Mutational trials of a nanobody against a bacterial histidine kinase

The target was a multi-sensor hybrid histidine kinase from Burkholderiaceae.

Target sequence: MKTVLLVDDDPATIEAWTICMQEADCDVLCAYDGNAALALLAEHSVDIVVSDWMMPGLGGALLCQTMKNDNSLARIPFLMISGHPHPPAFVSYDGYLQKPVDMETLLSAVNRLCAAKTRPLY

Starting nanobody, numbered sequentially: QVQLVESGGGLAKPGGSLRLSCVATGTILNIMIMGWYRQAPGKDRELVAEIFGSGRAAYADSVKGRFTISRDDAKNAVYLQMSDLKSEDTAVYYCNIFAYVPGGSGNKLEEYWGQGTRVTVSS

Backbone model:
């Protein structure tokens, strides 16, 4: 069972993706900005973060870099999703998808990024 | 259409080194995962190494400390530096990518494989 943290400032997007993830038998946590996402990451075990890039407050790029600079969060895969056709430079996301994203594509990315082949760095 | 072009295979002696290269061409929005698999005669294809967009890499236990995977996103390329080669490294090595590409009904994730490059390690 995967725990997915969805981060997007659009409630309609959060609702749609929550249904999608729950139908795929995932536990879902939701945040509407990067600061709320960090608070959830401090209190819950999360297998993957799926985040919008452009959000008020702490956006997806800074959320990603904050996680990667924190040893306790750095191993969590980060999937960035945005309406922008080009991914941001100098951000350490693990995957990038362009909105609109269909359910099959979103689940494929989540499943592949969560695969057990990733090993801890030493 | 996406195509993978592998190079760098060949004959090596035990203890030697080879560097495999793979370049992806075609219309690609981004590549999520790049990797190398290998298949020895009579065996199943196995993962050798893979690398994510973040630079995070994973290795098969049999190659840890001897092989290094790297990627160059500007060139859509993945490399495998193979050092301290052993006879059990003899196999056909396949480049693999998991890529986000345009499609007729929208963008999609697809897996692509190269045709393979042969590595032979023998005295």
């Amino acid at each position: 069972m995967k725990t997915v943290l969805l981060v997007d400032d659009d409630p309609a997007t959060i609702e749609a993706w929550t249904i999608c993830m729950q139908e795929a038998d995932c536990d879902v946590l939701c945040a509407y900005d990067g600061n709320a996402a960090l608070a959830l990451l401090a209190e819950h075990s999360v297998d993957i973060v799926v985040s919008d890039w452009m959000m008020p407050g702490l956006g997806g790029a800074l959320l990603c870099q904050t996680m990667k600079n924190d040893n306790s969060l750095a191993r969590i895969p980060f999937l960035m999703i945005s309406g922008h056709p080009h991914p941001p430079a100098f951000v350490s996301y693990d995957g990038y998808l362009q909105k609109p994203v269909d359910m099959e594509t979103l689940l494929s990315a989540v499943n592949r990024l969560c695969a057990a082949k990733t090993r801890p760095l030493y | 259409q996406v195509q993978l072009v592998e190079s760098g295979g060949g004959l090596a002696k035990p203890g030697g080194s080879l560097r495999l290269s793979c370049v992806a061409t075609g219309t690609i929005l981004n590549i999520m995962i790049m990797g190398w698999y290998r298949q020895a005669p009579g065996k199943d294809r196995e993962l050798v190494a893979e690398i994510f967009g973040s630079g995070r890499a994973a290795y098969a236990d049999s190659v840890k400390g001897r092989f290094t995977i790297s990627r160059d996103d500007a060139k859509n390329a993945v490399y495998l530096q193979m050092s301290d080669l052993k006879s059990e490294d003899t196999a056909v090595y396949y480049c693999n990518i998991f890529a986000y590409v345009p499609g007729g009904s929208g963008n999609k994730l697809e897996e692509y494989w190269g045709q393979g490059t042969r590595v032979t390690v023998s005295s």

Nothing was measured in the laboratory; all structures and effects on binding were computed.

Trial 1 combined E50->W + N107->A + L109->M. In the starting binder, E50 formed a salt bridge with target R112, N107 hydrogen-bonded to target Q98, and L109 lay against target L97, T105, S108 and A109. The variant greatly underperformed the start in silico and could not be placed reliably on the target. Exchanging the salt bridge for a bulky ring was a plausible cause, although no mutation was isolated.

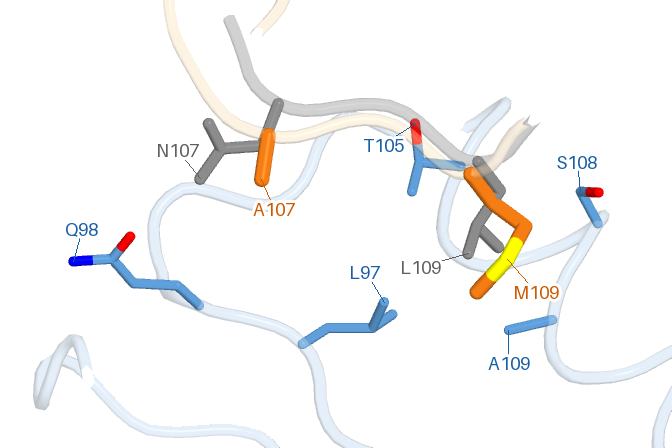
L109->M + N107->A overlaid on the earlier pose, with old side chains gray, new ones orange and target L97, Q98, T105, S108 and A109 blue. The close-ups each come from a single predicted structure, whose polar contacts are dashed; the text follows the consensus of the predictions, so the two can differ.

Trial 2 introduced G53->P in CDR2, where the glycine only grazed target Y93 and D94. The variant was expected to be a stronger binder and became the current lead. Proline rested against both residues, suggesting that its ring filled a small gap, perhaps also stiffening the loop.

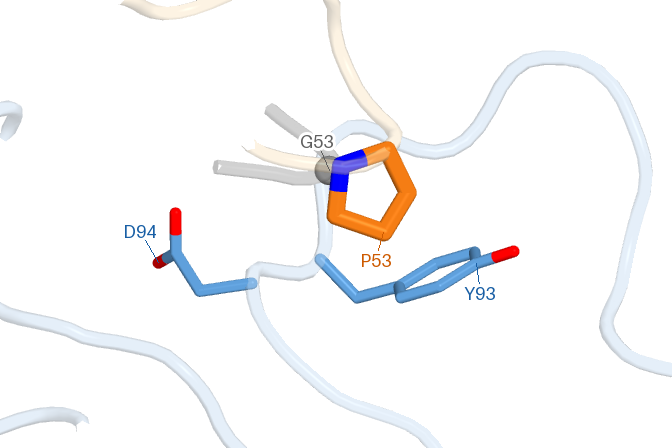
G53->P beside target Y93 and D94.

Trial 3 made F52->A, removing a CDR2 ring that contacted target D94, L113 and A116. A much weaker binder was predicted, with no dependable binding mode. A methyl group was probably too small to cover this partly hydrophobic patch.

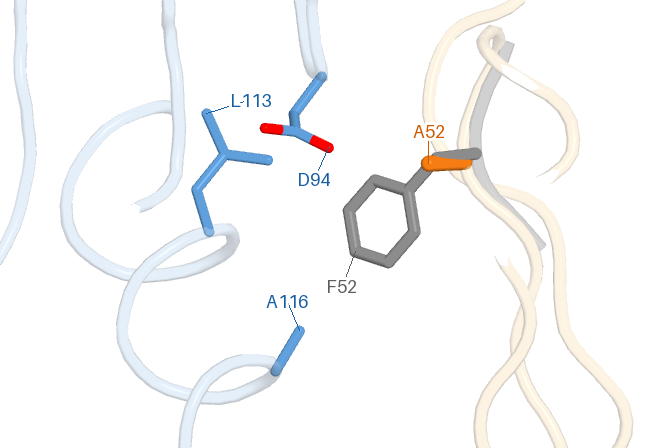
F52->A overlaid on the earlier pose near target D94, L113 and A116.

Trial 4 paired M32->F + F52->L. M32 in CDR1 touched target G95, A109 and L113, and F52 covered the neighboring patch. The variant performed about equally in silico and was not kept. F32 additionally reached target L79, Y96 and L97, and binder S54 gained hydrogen bonds to target Y93 and D94, but L52 retained only target D94. Gains and losses may have canceled.

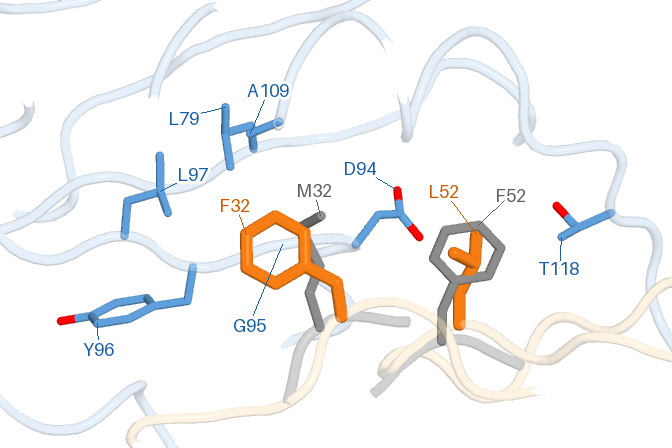
M32->F + F52->L among target L79, D94, G95, Y96, L97 and A109.

Trial 5 tested E50->M + R56->K + L109->G. E50 paired with target R112, R56 formed a salt bridge with target D94 and touched L121, and L109 met target S108 and A109. The variant fell far below the current lead in silico, and its placement was uncertain. As in trial 1, losing the acid facing target R112 was a possible but unisolated cause.

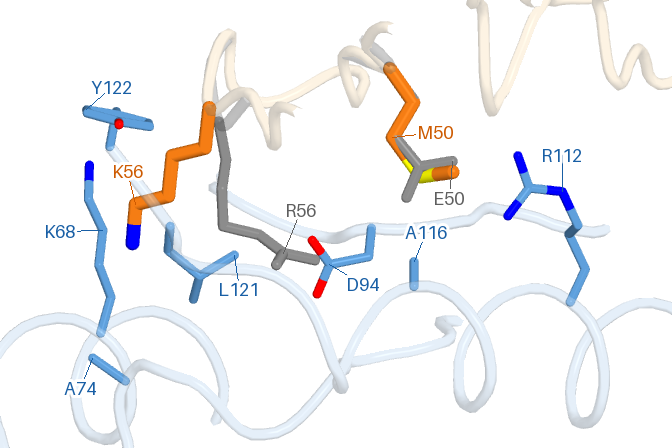
R56->K + E50->M overlaid on the earlier pose near target D94, R112 and L121.

Trial 6 made S54->Q + Y100->F. S54 touched target S92, while Y100 in CDR3 lay on target L97 and Q98 and hydrogen-bonded to the Q98 backbone. The result was expected to be a weaker binder. Q54 hydrogen-bonded to target Y93 and F100 contacted target L97 and T105, but these contacts may not have compensated for the bond lost with the tyrosine hydroxyl.

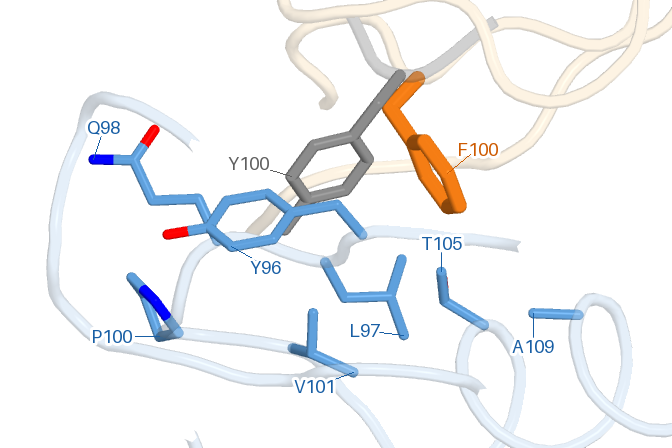
Y100->F beside target L97, Q98 and T105.

Trial 7 applied Y100->L + N107->S, replacing the same tyrosine and an asparagine that now only brushed target Q98 and T105. The variant underperformed in silico. L100 kept target L97 but lost Q98, and S107 remained marginal, again suggesting that hydrophobic contact could not replace the tyrosine's hydrogen bond.

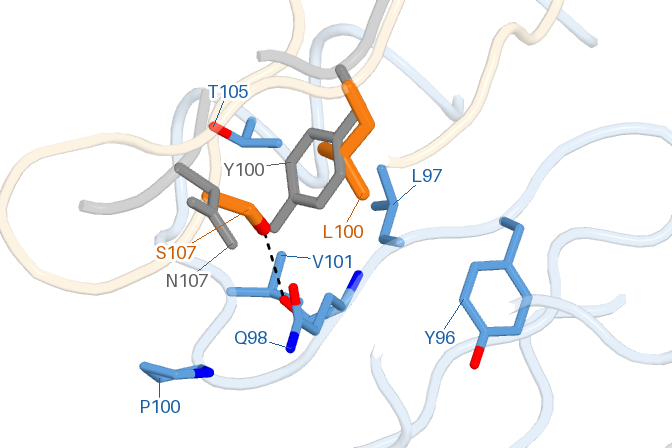
Y100->L + N107->S near target L97, Q98, P100 and T105.

Trial 8 combined F52->S + Y100->V + N107->D, altering the ring on target D94, L113 and A116, the ring on target L97 and Q98, and the marginal asparagine. Binding was predicted to be far weaker, and no reliable complex emerged. Shrinking both aromatic residues probably removed too much contact surface.

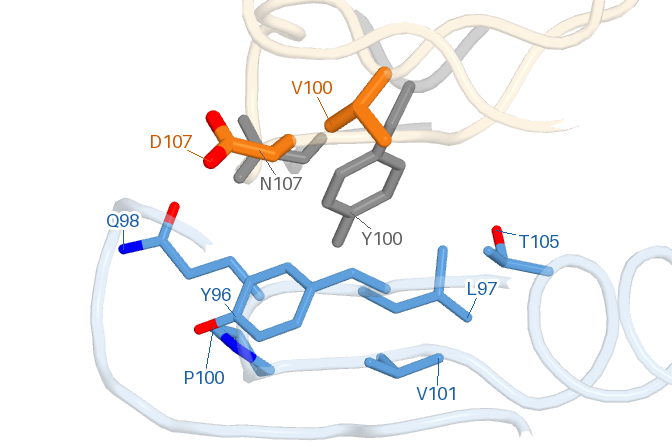
Y100->V + N107->D overlaid on the earlier pose near target L97, Q98 and T105.

Trial 9 tested M32->F + P53->G. M32 touched target G95, A109 and L113, and P53 rested on target Y93 and D94. The variant outperformed the current lead in silico and replaced it. The pose shifted, with F32 adding target L79, Y96 and L97. Binder S54 regained hydrogen bonds to target Y93 and D94, and binder Y37 gained one to target R119, although Y100 no longer leaned on target Q98. With glycine restored, only M32->F separated this design from the start, so it accounted for the net gain, probably by filling a hydrophobic hollow between the target's strands and helix.

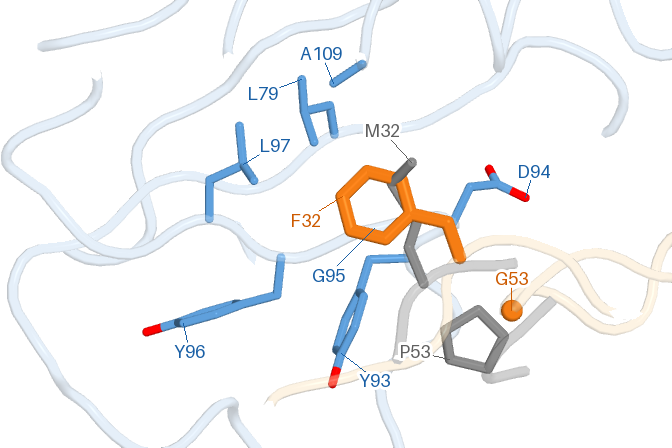
M32->F + P53->G among target L79, Y93, D94, Y96, L97 and A109.

Trial 10 introduced I33->E + L109->D. I33 in CDR1 contacted target R112 and L113, and L109 lay along target T105, S108 and A109. The variant underperformed severely in silico and had no trustworthy pose. Despite the nearby arginine, burying carboxylates against this partly nonpolar helix face was probably costly.

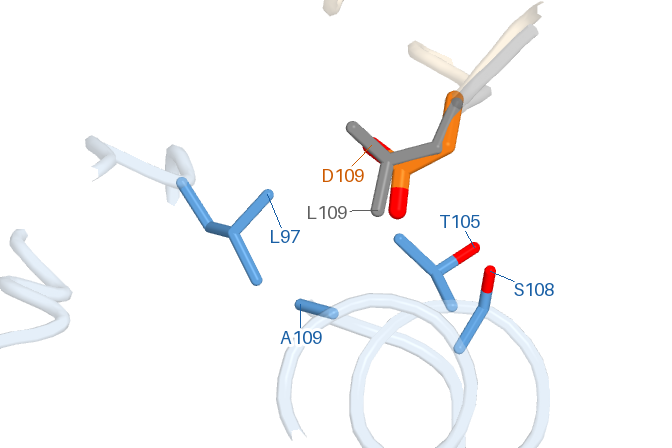
L109->D overlaid on the earlier pose near target T105, S108 and A109.

Trial 11 made N30->D + R56->S + L109->D. N30 in CDR1 touched target Y96 and hydrogen-bonded to its backbone, R56 now lay against target R75, and L109 faced the helix. A far weaker binder was expected, and the complex was poorly defined. Aspartate lacks asparagine's side-chain hydrogen-bond donor, but the other mutations could also have been responsible.

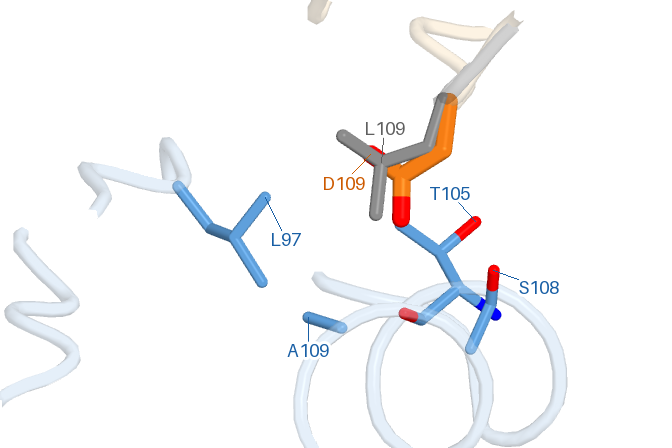
L109->D superimposed on the earlier pose beside target L97, T105, S108 and A109.

Trial 12 combined F52->L + G104->P + L109->A. F52 touched target L113, G104 in CDR3 had no persistent contact, and L109 met target T105, S108 and A109. The variant was expected to be a stronger binder, and all three mutations entered the current lead. L52 contacted target D94, P104 made no lasting contact, and the new alanine only skimmed the helix. Binder F98 gained contact with target A109, while the hydrogen bonds to target R119 and Y93 disappeared. The contacts did not clearly explain the gain; a stiffer or less crowded CDR3 was one possibility.

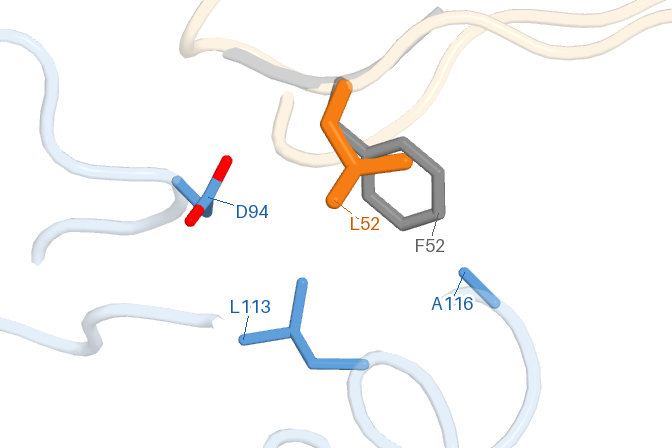
F52->L near target D94, L113 and A116.

Trial 13 tested L52->I + A57->F + A109->Y. L52 rested on target D94, while binder A57 grazed target L121 and binder A109 grazed target T105 and S108. The variant underperformed by a wide margin in silico and could not be positioned with confidence. The added rings may have crowded the interface, or the beta-branched isoleucine may have fitted poorly.

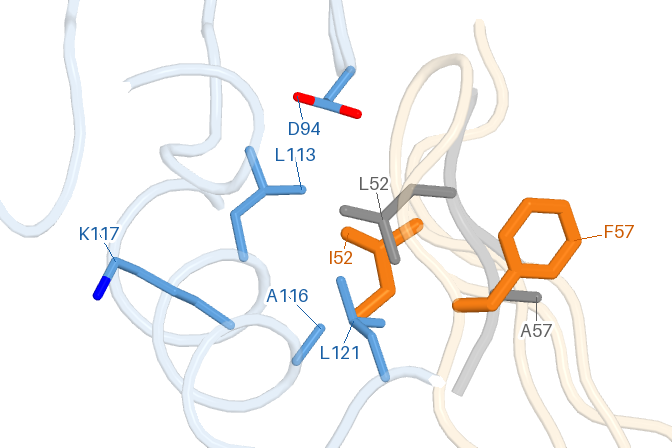
L52->I + A57->F overlaid on the earlier pose near target D94, L113 and L121.

Trial 14 paired G53->T + A109->N, at binder positions lightly touching target Y93 and D94, and target T105 and S108, respectively. Much weaker binding was predicted, without a credible pose. Size alone was an unlikely explanation, since earlier leads carried proline or leucine at these sites; unsatisfied polar groups or loop strain may have contributed.

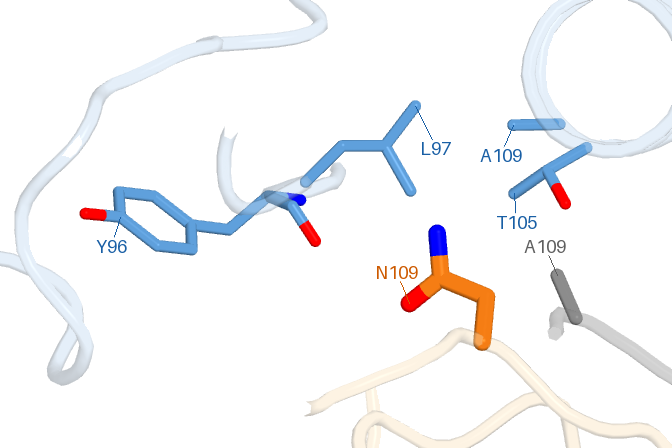
Binder A109->N near target Y96, L97, T105 and A109.

Trial 15 applied S54->K + R56->I. S54 touched target S92 and hydrogen-bonded to D94 through both backbone and side chain, while R56 brushed target A74, R75 and P77. The variant was expected to be a much weaker binder. K54 bonded to the backbone of target A74 and I76 but kept only the backbone bond to D94, and I56 met target R75 and T118. Binder F32 lost target L79, Y96 and L113, suggesting that the new peripheral contacts came at the expense of central packing.

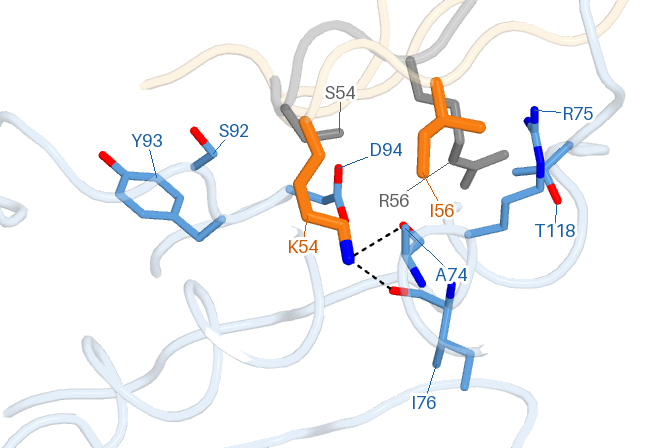
S54->K + R56->I among target A74, R75, I76, S92, D94 and T118.

Trial 16 made N30->R, replacing the asparagine bonded to the backbone of target Y96. This mutation underperformed heavily in silico. R30 contacted target P87 instead, and was probably too long to reproduce the short-range hydrogen bond.

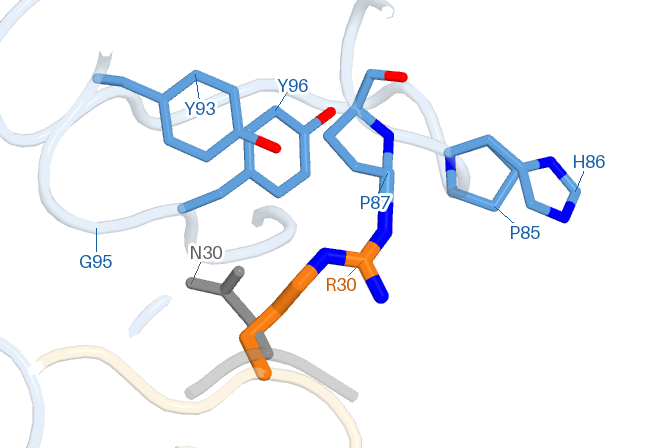
N30->R near target P87 and Y96.

Trial 17 tested N30->H + L52->E, changing the residues on target Y96 and D94, respectively. A far weaker binder was predicted, with no convincing placement. Histidine may have disrupted the backbone bond, and glutamate may have been repelled by target D94.

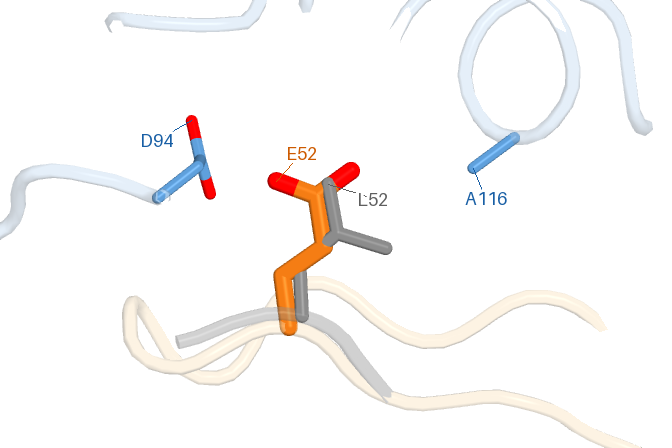
L52->E overlaid on the earlier pose near target D94 and A116.

The best design was that of trial 12, which carried M32->F + F52->L + G104->P + L109->A and greatly outperformed the start in silico.

Final sequence: QVQLVESGGGLAKPGGSLRLSCVATGTILNIFIMGWYRQAPGKDRELVAEILGSGRAAYADSVKGRFTISRDDAKNAVYLQMSDLKSEDTAVYYCNIFAYVPGPSGNKAEEYWGQGTRVTVSS

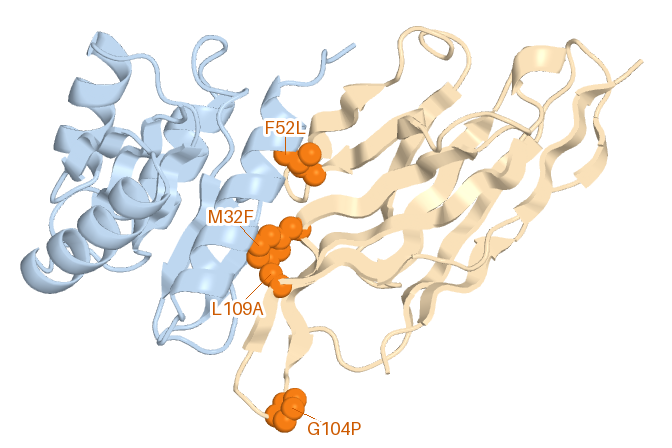
The final complex, with the target pale blue, the binder pale orange and side chains differing from the start as orange spheres.

Overall, the predictions favored phenylalanine at binder position 32, seated among target L79, G95, Y96, L97, A109 and L113, with binder I33 and F98 against the adjoining helix. Around this core they favored well-matched polar groups: N30 and Y100 bonding to the backbone of target Y96 and Q98, S54 bonding to target D94, and E50 and E111 pairing with target R112. Of these polar residues, only N30 was mutated alone, and E111 was never varied. Position 52 suited leucine or phenylalanine, and position 109 alanine or leucine.

The predictions disfavored alanine at 52, arginine at 30 and peripheral contacts that unseated F32. On the less direct evidence of combined mutations, they also disfavored losing the E50 charge or the Y100 hydroxyl, and placing acids at binder positions 30, 33, 52 or 109.